# Nanobody mutants against an AraC-type arabinose-binding/dimerisation domain

The target is an AraC-type arabinose-binding/dimerisation domain-containing protein from Paenibacillaceae.

Target sequence: MQTYDLNNHLESAPKHIGALMGFERTKVLQLQLRAGAFVPEHDTDADVLIIVQKGTAVFDFSGKQVELTPQTLLHMPPLEKHSVRALDEDVEMVVIRIER

Starting nanobody, numbered sequentially: QVQLVESGGGLVQAGGSLRLACIASGRTIDDYSVAWFRQAPGKEREFVAAIIWGAGSRYYGESVKGRFTISRDNAKNTVYLQMNRLKPEDTAVYFCAAREGDSLELSGPEDYDFWGQGTQVTVSS

Predicted complex (target, then binder):
Amino acid sequence: MQTYDLNNHLESAPKHIGALMGFERTKVLQLQLRAGAFVPEHDTDADVLIIVQKGTAVFDFSGKQVELTPQTLLHMPPLEKHSVRALDEDVEMVVIRIER
Amino acid sequence: QVQLVESGGGLVQAGGSLRLACIASGRTIDDYSVAWFRQAPGKEREFVAAIIWGAGSRYYGESVKGRFTISRDNAKNTVYLQMNRLKPEDTAVYFCAAREGDSLELSGPEDYDFWGQGTQVTVSS
């Protein structure tokens, strides 16, 4: 078994994405955004699960907005277009990408 | 060090399709974020599409959304750009570019360290 630290990288950049680990068809990444930062619209050819550790993220799915908190789990199917932003506080997320 | 070679360019009529390939050697393309840029005569290099290392996130320039698709085939060490419903305005030299690792700000040419030589796409009216 192995553990992976969820370090905050936002002191050096307004946005951070980084690989934590992977196995088989699964990659696990960190995604962190300073308050007001965003990731423009994109998709990926995989299922994506998102868990928030700190803060609140707002996901936009073609105009439909969904708020993620540390009490929320998001699932996106392959090819679902989305953007994501932090509100007035920094947000730290773990992203789990699973290829079908 | 990764080397990139583009192929698949050519002359095509408006409304047609082409598929460009960015063939990598020296290193596996899966370790890189890869983008396509294009440059028309007398214009600055324009971001076309990217596929990002790790998350596999795909980004598109506004002028090509819905018409172009980027994909990666790790078995062939290749990134493809499928270009559909081509317009004369798509005429340009298309460049493949790569960088190691992940980042969220990968739409500028300065974000990429390795470049192919380019392939010409000409769309006739």

Every structure and binding outcome described here is predicted by computation, not measured.

## S57R, R58K and L104P

When S57R, R58K and L104P are applied, predicted binding weakens sharply relative to the starting design, the first incumbent. In that design's CDR2, Ser57 rests against target His42, and Arg58 binds target Asp43 through a backbone hydrogen bond and a salt bridge. The mutant has no reliable placement, leaving its contacts unknown.

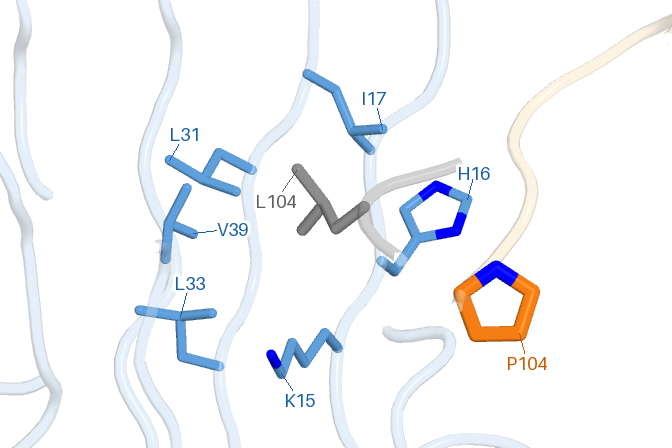
L104P overlaid on the earlier pose near target Lys15, Ile17 and Val39, with the old side chain gray, the new one orange and target residues blue. Only one of the repeated predictions is pictured each time, with dashes for its possible hydrogen bonds; only those that persist from model to model count as bonds in the text.

## R58H, Y59K and L104D

Under R58H, Y59K and L104D, predicted affinity falls steeply. The incumbent's Tyr59 lies against target Val39, Pro40 and His42, while Leu104 in CDR3 contacts target Lys15, His16, Ile17, Leu31 and Val39. Charges may suit these partly nonpolar surfaces poorly, although no dependable complex is obtained.

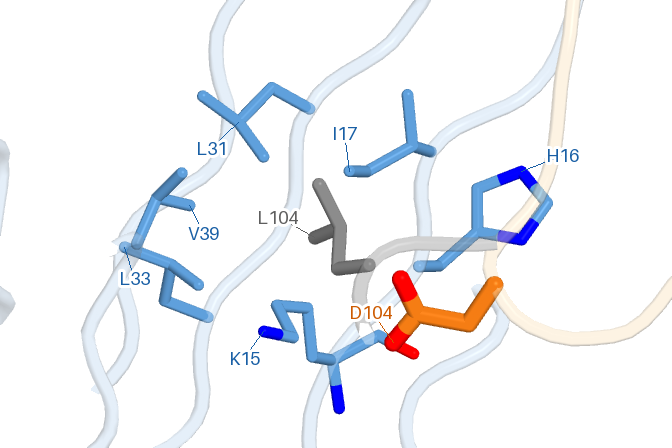
L104D near target Lys15, Ile17, Leu31 and Val39.

## R58I, D102A and L104A

The R58I, D102A and L104A mutant is dropped, with far weaker predicted binding. Isoleucine cannot form a salt bridge to target Asp43, and the alanines shorten two CDR3 side chains that meet target Ile17. The binding mode is unresolved, so these losses remain inferences.

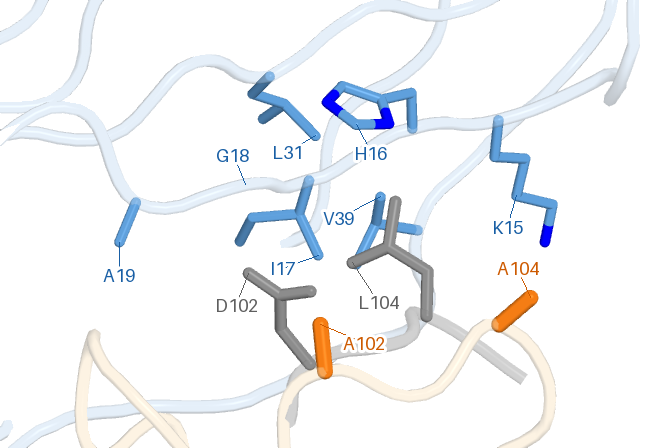
L104A and D102A overlaid on the earlier pose near target Ile17, Ala19 and Leu31.

## D30N, D102L and S103T

With D30N, D102L and S103T, binding should weaken greatly. In the incumbent, Asp30 in CDR1 only grazes target Lys27, Ser103 brushes target Ile17, and Asp102 rests against that isoleucine. The mutant cannot be placed reliably, and these modest contacts do not explain so large a loss.

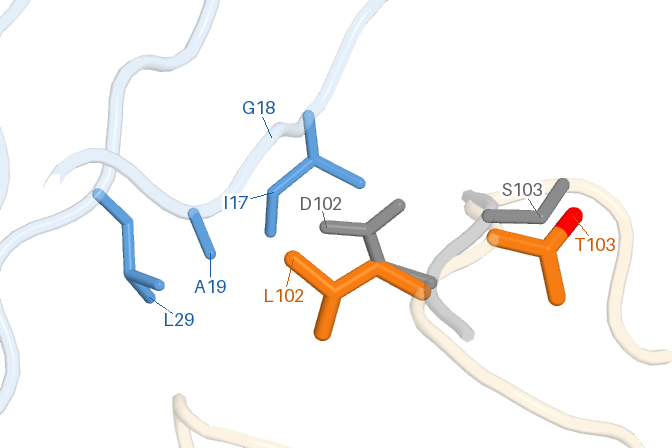
D102L and S103T near target Ile17, Gly18 and Ala19.

## W53Y, A55K and Y59R

Under W53Y, A55K and Y59R, computed affinity drops markedly, and the complex becomes uncertain. The incumbent's Trp53 contacts target Ala19, and its Ala55 backbone hydrogen-bonds to target Thr44 and Arg97. Lysine near that arginine could be repelled, though both aromatic replacements may also matter.

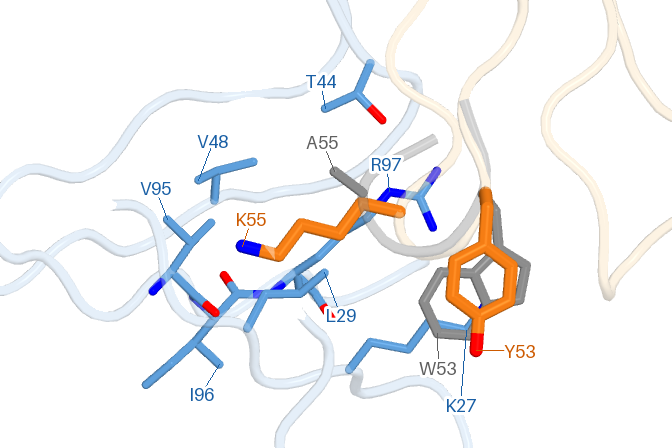
A55K and W53Y overlaid on the earlier pose near target Lys27, Thr44 and Arg97.

## S57Y, R58Y and Y59S

The S57Y, R58Y and Y59S mutant is predicted to bind far worse and lacks a settled orientation. It enlarges the serine beside target His42, removes the charge facing target Asp43 and deletes the ring against target Pro40. Neighbouring aromatics apparently cannot compensate.

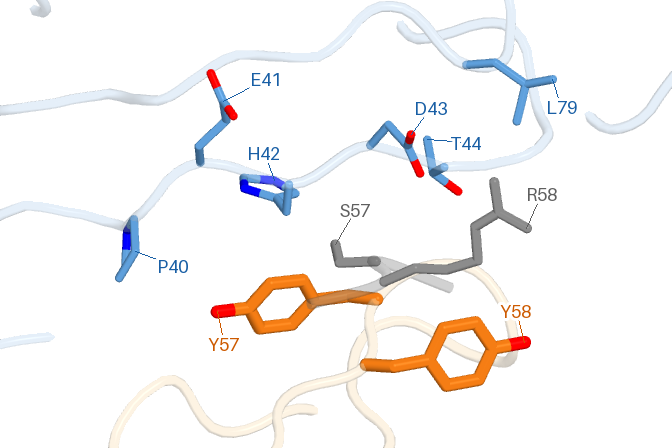
S57Y and R58Y near target Pro40, His42 and Asp43.

## D30G, Y59R and L104N

When D30G, Y59R and L104N are introduced, binding is expected to weaken severely. Polar side chains replace binder Tyr59 and Leu104, which both contact target Val39. With no trustworthy structure for the mutant, the loss cannot be assigned to any one mutation.

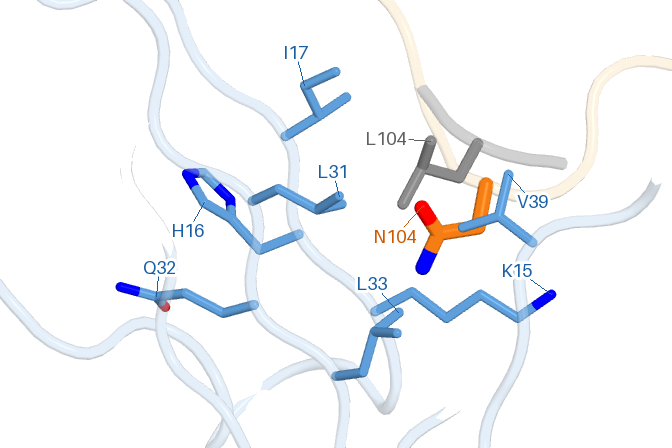
L104N overlaid on the earlier pose near target Ile17, Leu31 and Val39.

## S57E, S103V and L104I

Under S57E, S103V and L104I, predicted affinity moves far downward, with no clear binding mode. Glutamate adds length and charge beside target His42, and two β-branched residues may restrict CDR3 near target Ile17. Keeping position 104 hydrophobic is not enough in this combination.

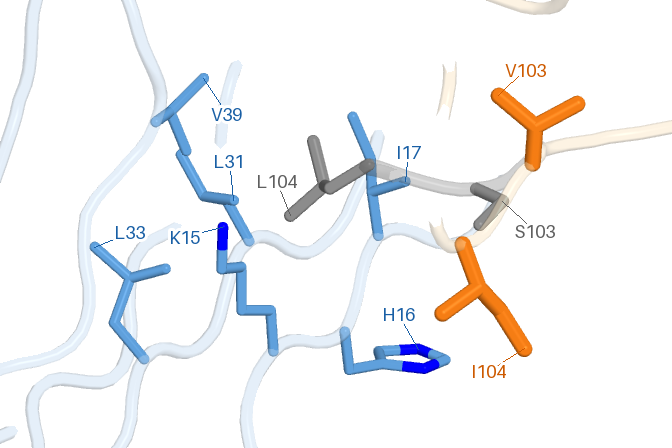
L104I and S103V overlaid on the earlier pose near target His16, Ile17 and Leu31.

## A55Y, G56Q and S57T

The A55Y, G56Q and S57T mutant is discarded, as its modelled binding is much poorer. In the incumbent, the backbones of Ala55 and Gly56 both hydrogen-bond to target Thr44. Added bulk could obstruct this close approach, although the mutant's own contacts are undetermined.

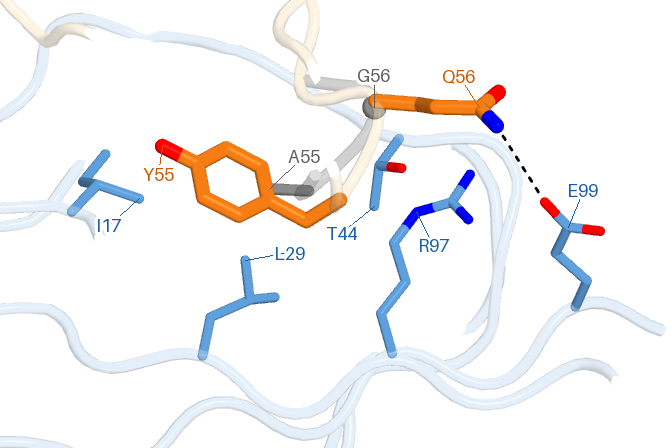
A55Y and G56Q near target Leu29, Thr44 and Arg97.

## G54R, S57T and D102V

With G54R, S57T and D102V, predicted binding weakens drastically, and no reliable complex emerges. The incumbent's Gly54 skims target Lys27, Leu29 and Arg97, so arginine brings positive charge toward two basic residues. Repulsion is plausible, but cannot be separated from the other changes.

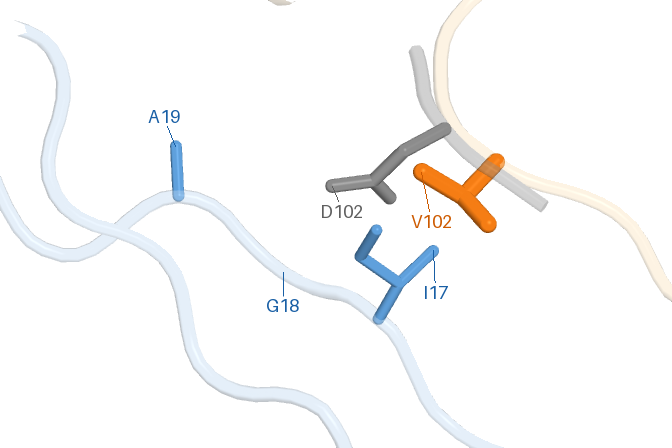
D102V overlaid on the earlier pose near target Ile17, Gly18 and Ala19.

## G54N, L104N and G108P

Under G54N, L104N and G108P, predicted affinity rises, and this mutant becomes the incumbent. Binder Asn104 gives up leucine's broad contacts but stays against target Ile17 and hydrogen-bonds to its backbone. An amide suits a strand with a backbone group available for pairing. Binder Asn54 only brushes target Ala19, Lys27 and Leu29, and position 108 makes no persistent contact before or after.

The binder also loses contacts from Trp53 to target Ala19, Ala55 to target Thr44, and Tyr59 to target Val39. The new hydrogen bond may help offset these, but L104N fared badly alongside D30G and Y59R, so its value probably depends on context.

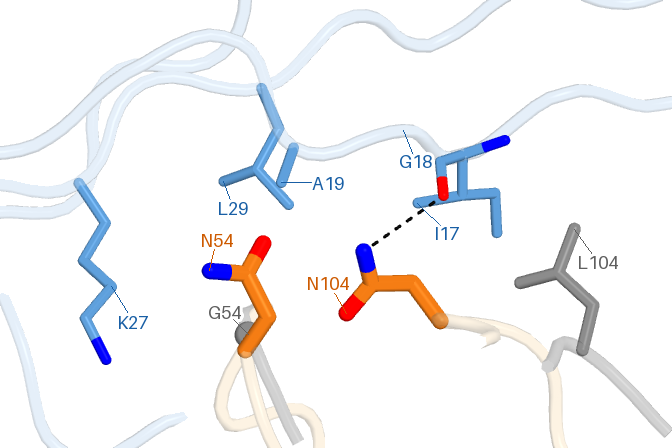
L104N and G54N near target Ile17, Ala19 and Lys27, with the old binder overlaid on the new pose.

## G56A, S57F and R58N

The G56A, S57F and R58N mutant is rejected, with much weaker predicted binding and no dependable placement. The incumbent uses these positions to contact target Thr44, His42 and Asp43, respectively. Enlarging the glycine and serine may crowd this loop, while asparagine forfeits the salt bridge.

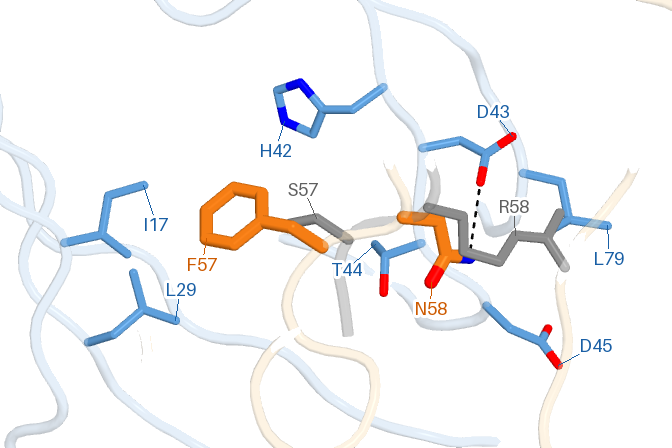
S57F and R58N near target His42, Asp43 and Thr44.

## D30L, N54H and E105S

When D30L, N54H and E105S are applied, binding should weaken greatly. Binder Leu30 loses aspartate's slight contact with target Lys27, while His54 settles against target Ala19 and Leu29. Binder Ser105 meets target Pro40, whereas Glu105 lay against target Lys15 and Ile17.

The binder's Ala55 and Tyr59 regain target Thr44 and Val39, respectively, but Asn104 loses its hydrogen bond to target Ile17. That loss and the missing acid near target Lys15 may outweigh the added contacts.

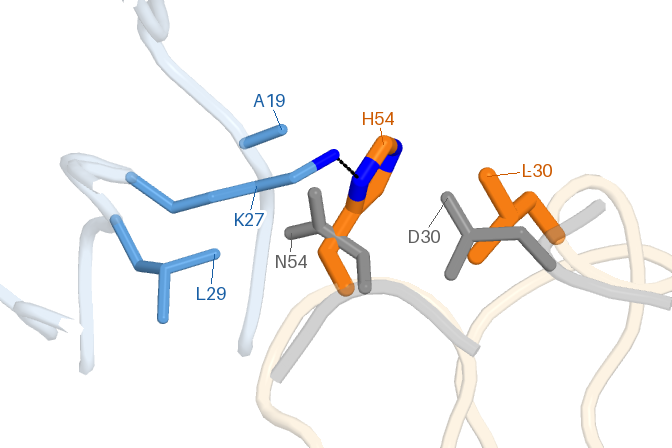
N54H and D30L near target Ala19, Lys27 and Leu29.

## N54E, A55S and R58H

Under N54E, A55S and R58H, computed affinity moves upward, making this mutant the incumbent. Where asparagine only brushed the surface, binder Glu54 rests against target Ala19 and hydrogen-bonds to its backbone, while its own backbone bonds to target Lys27. Binder Ser55 preserves the backbone hydrogen bond to target Arg97.

Binder His58 keeps the backbone pairing with target Asp43, exchanges the salt bridge for a hydrogen bond, and also contacts target Thr44. That salt bridge thus appears dispensable here, although R58H fared badly with Y59K and L104D. The gain belongs to the mutations jointly.

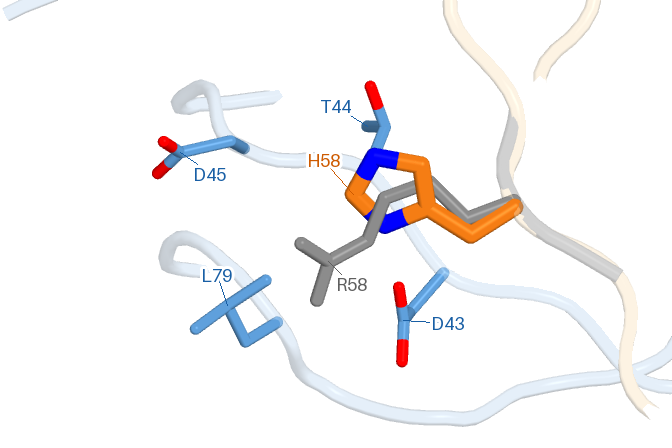
R58H near target Asp43, Thr44, Asp45 and Leu79.

## S55G, S57F and Y59W

The S55G, S57F and Y59W mutant is set aside, with far lower predicted affinity. Glycine may loosen the binder backbone that meets target Arg97, and larger aromatics may overfill the space by target Pro40 and His42. The complex is too uncertain to confirm either idea.

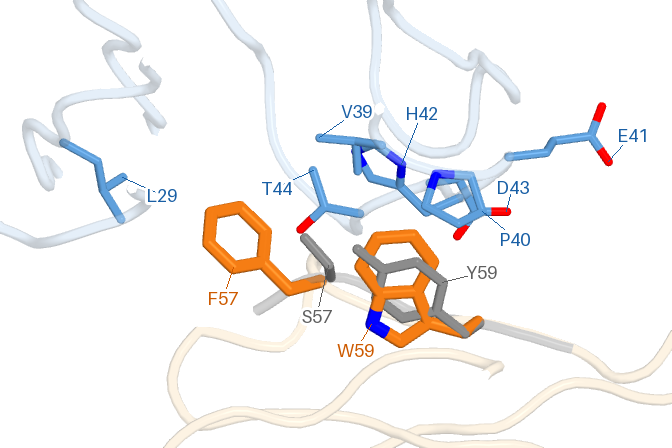
S57F and Y59W overlaid on the earlier pose near target Val39, Pro40 and His42.

## S55A, S57R and Y59W

With S55A, S57R and Y59W, binding is expected to weaken sharply, and the orientation is unresolved. Binder Ala55 supported the bond to target Arg97 in earlier incumbents, so the two enlargements beside target His42 are likelier causes.

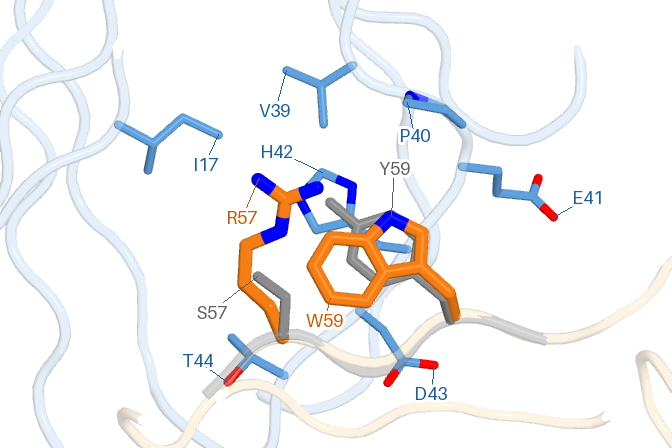
Y59W and S57R overlaid on the earlier pose near target Pro40, His42 and Asp43.

## S55V, S57Y and N104H

Under S55V, S57Y and N104H, modelled affinity falls steeply, leaving no credible complex. The mutations add bulk near target Arg97 and His42 and remove the amide that bonds to target Ile17. Any of these changes could contribute.

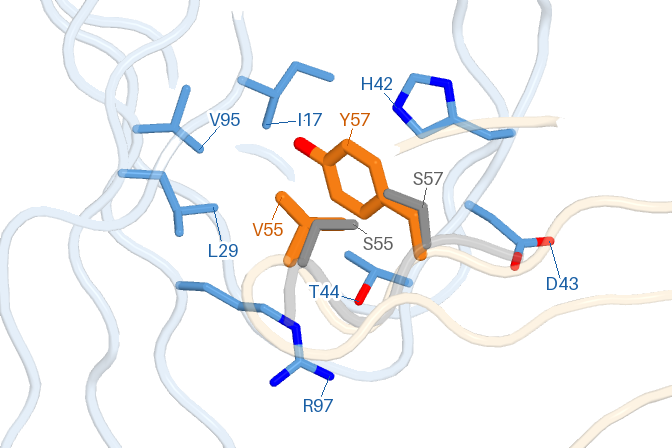
S57Y and S55V near target His42, Thr44 and Arg97.

## E54D, S55I and N104F

The E54D, S55I and N104F mutant is dropped, as it is predicted to bind far worse. Binder Asp54 forms a salt bridge with target Lys27 but loses glutamate's hydrogen bonds. Binder Ile55 keeps the bond to target Arg97 and adds contact with target Ile17 and Leu29. Binder Phe104 covers the same target residues as the original leucine but cannot reproduce asparagine's hydrogen bond. Wider nonpolar contact apparently does not repay the lost polar pairing.

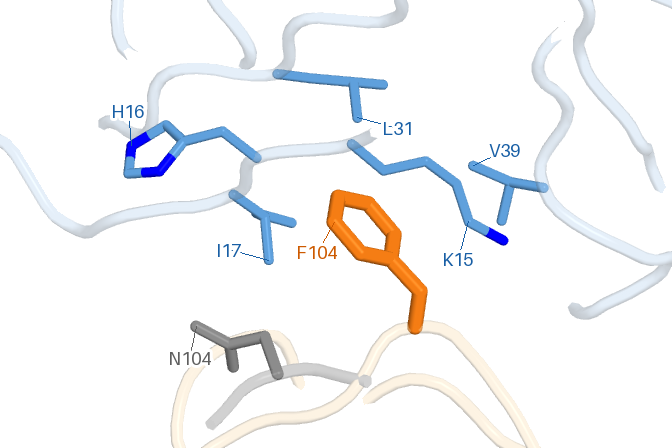
N104F near target Lys15, Ile17, Leu31 and Val39, with the old binder overlaid on the new pose.

## What the predictions favor

The best design carries G54E, A55S, R58H, L104N and G108P relative to the start. Its interface is confidently modelled, and its predicted binding is far better.

Final sequence: QVQLVESGGGLVQAGGSLRLACIASGRTIDDYSVAWFRQAPGKEREFVAAIIWESGSHYYGESVKGRFTISRDNAKNTVYLQMNRLKPEDTAVYFCAAREGDSNELSPPEDYDFWGQGTQVTVSS

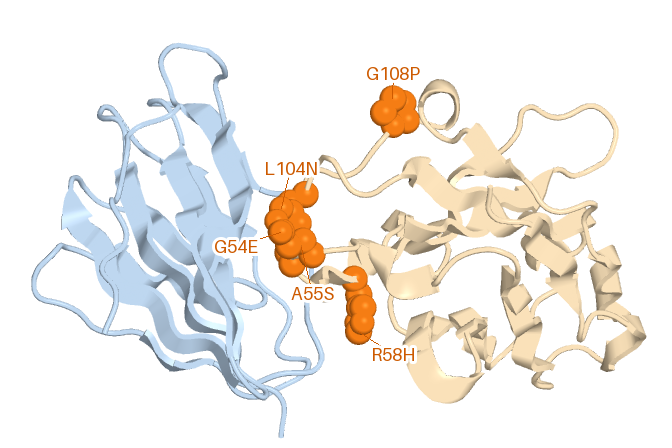
The final complex, with the target pale blue, the binder pale orange and side chains differing from the start as orange spheres.

The predictions favor a binder that hydrogen-bonds to the target's backbone: Glu54 to target Ala19, Asn104 to target Ile17, and the main chain of His58 to target Asp43. They favor small residues at binder positions 55 to 57, where Ser55 and Gly56 offer their backbones to target Arg97 and Thr44, and Ser57 meets target His42. Binder Tyr59 supplies a ring against target Pro40 and His42. Salt bridges join binder Glu105 to target Lys15 and framework Lys65 to target Glu41.

The predictions disfavor enlarging binder Gly56 or Ser57, replacing Tyr59, and trading backbone hydrogen bonds for hydrophobic bulk. Every mutant that did so fared far worse, although each carried several mutations, so these preferences are inferred from combinations.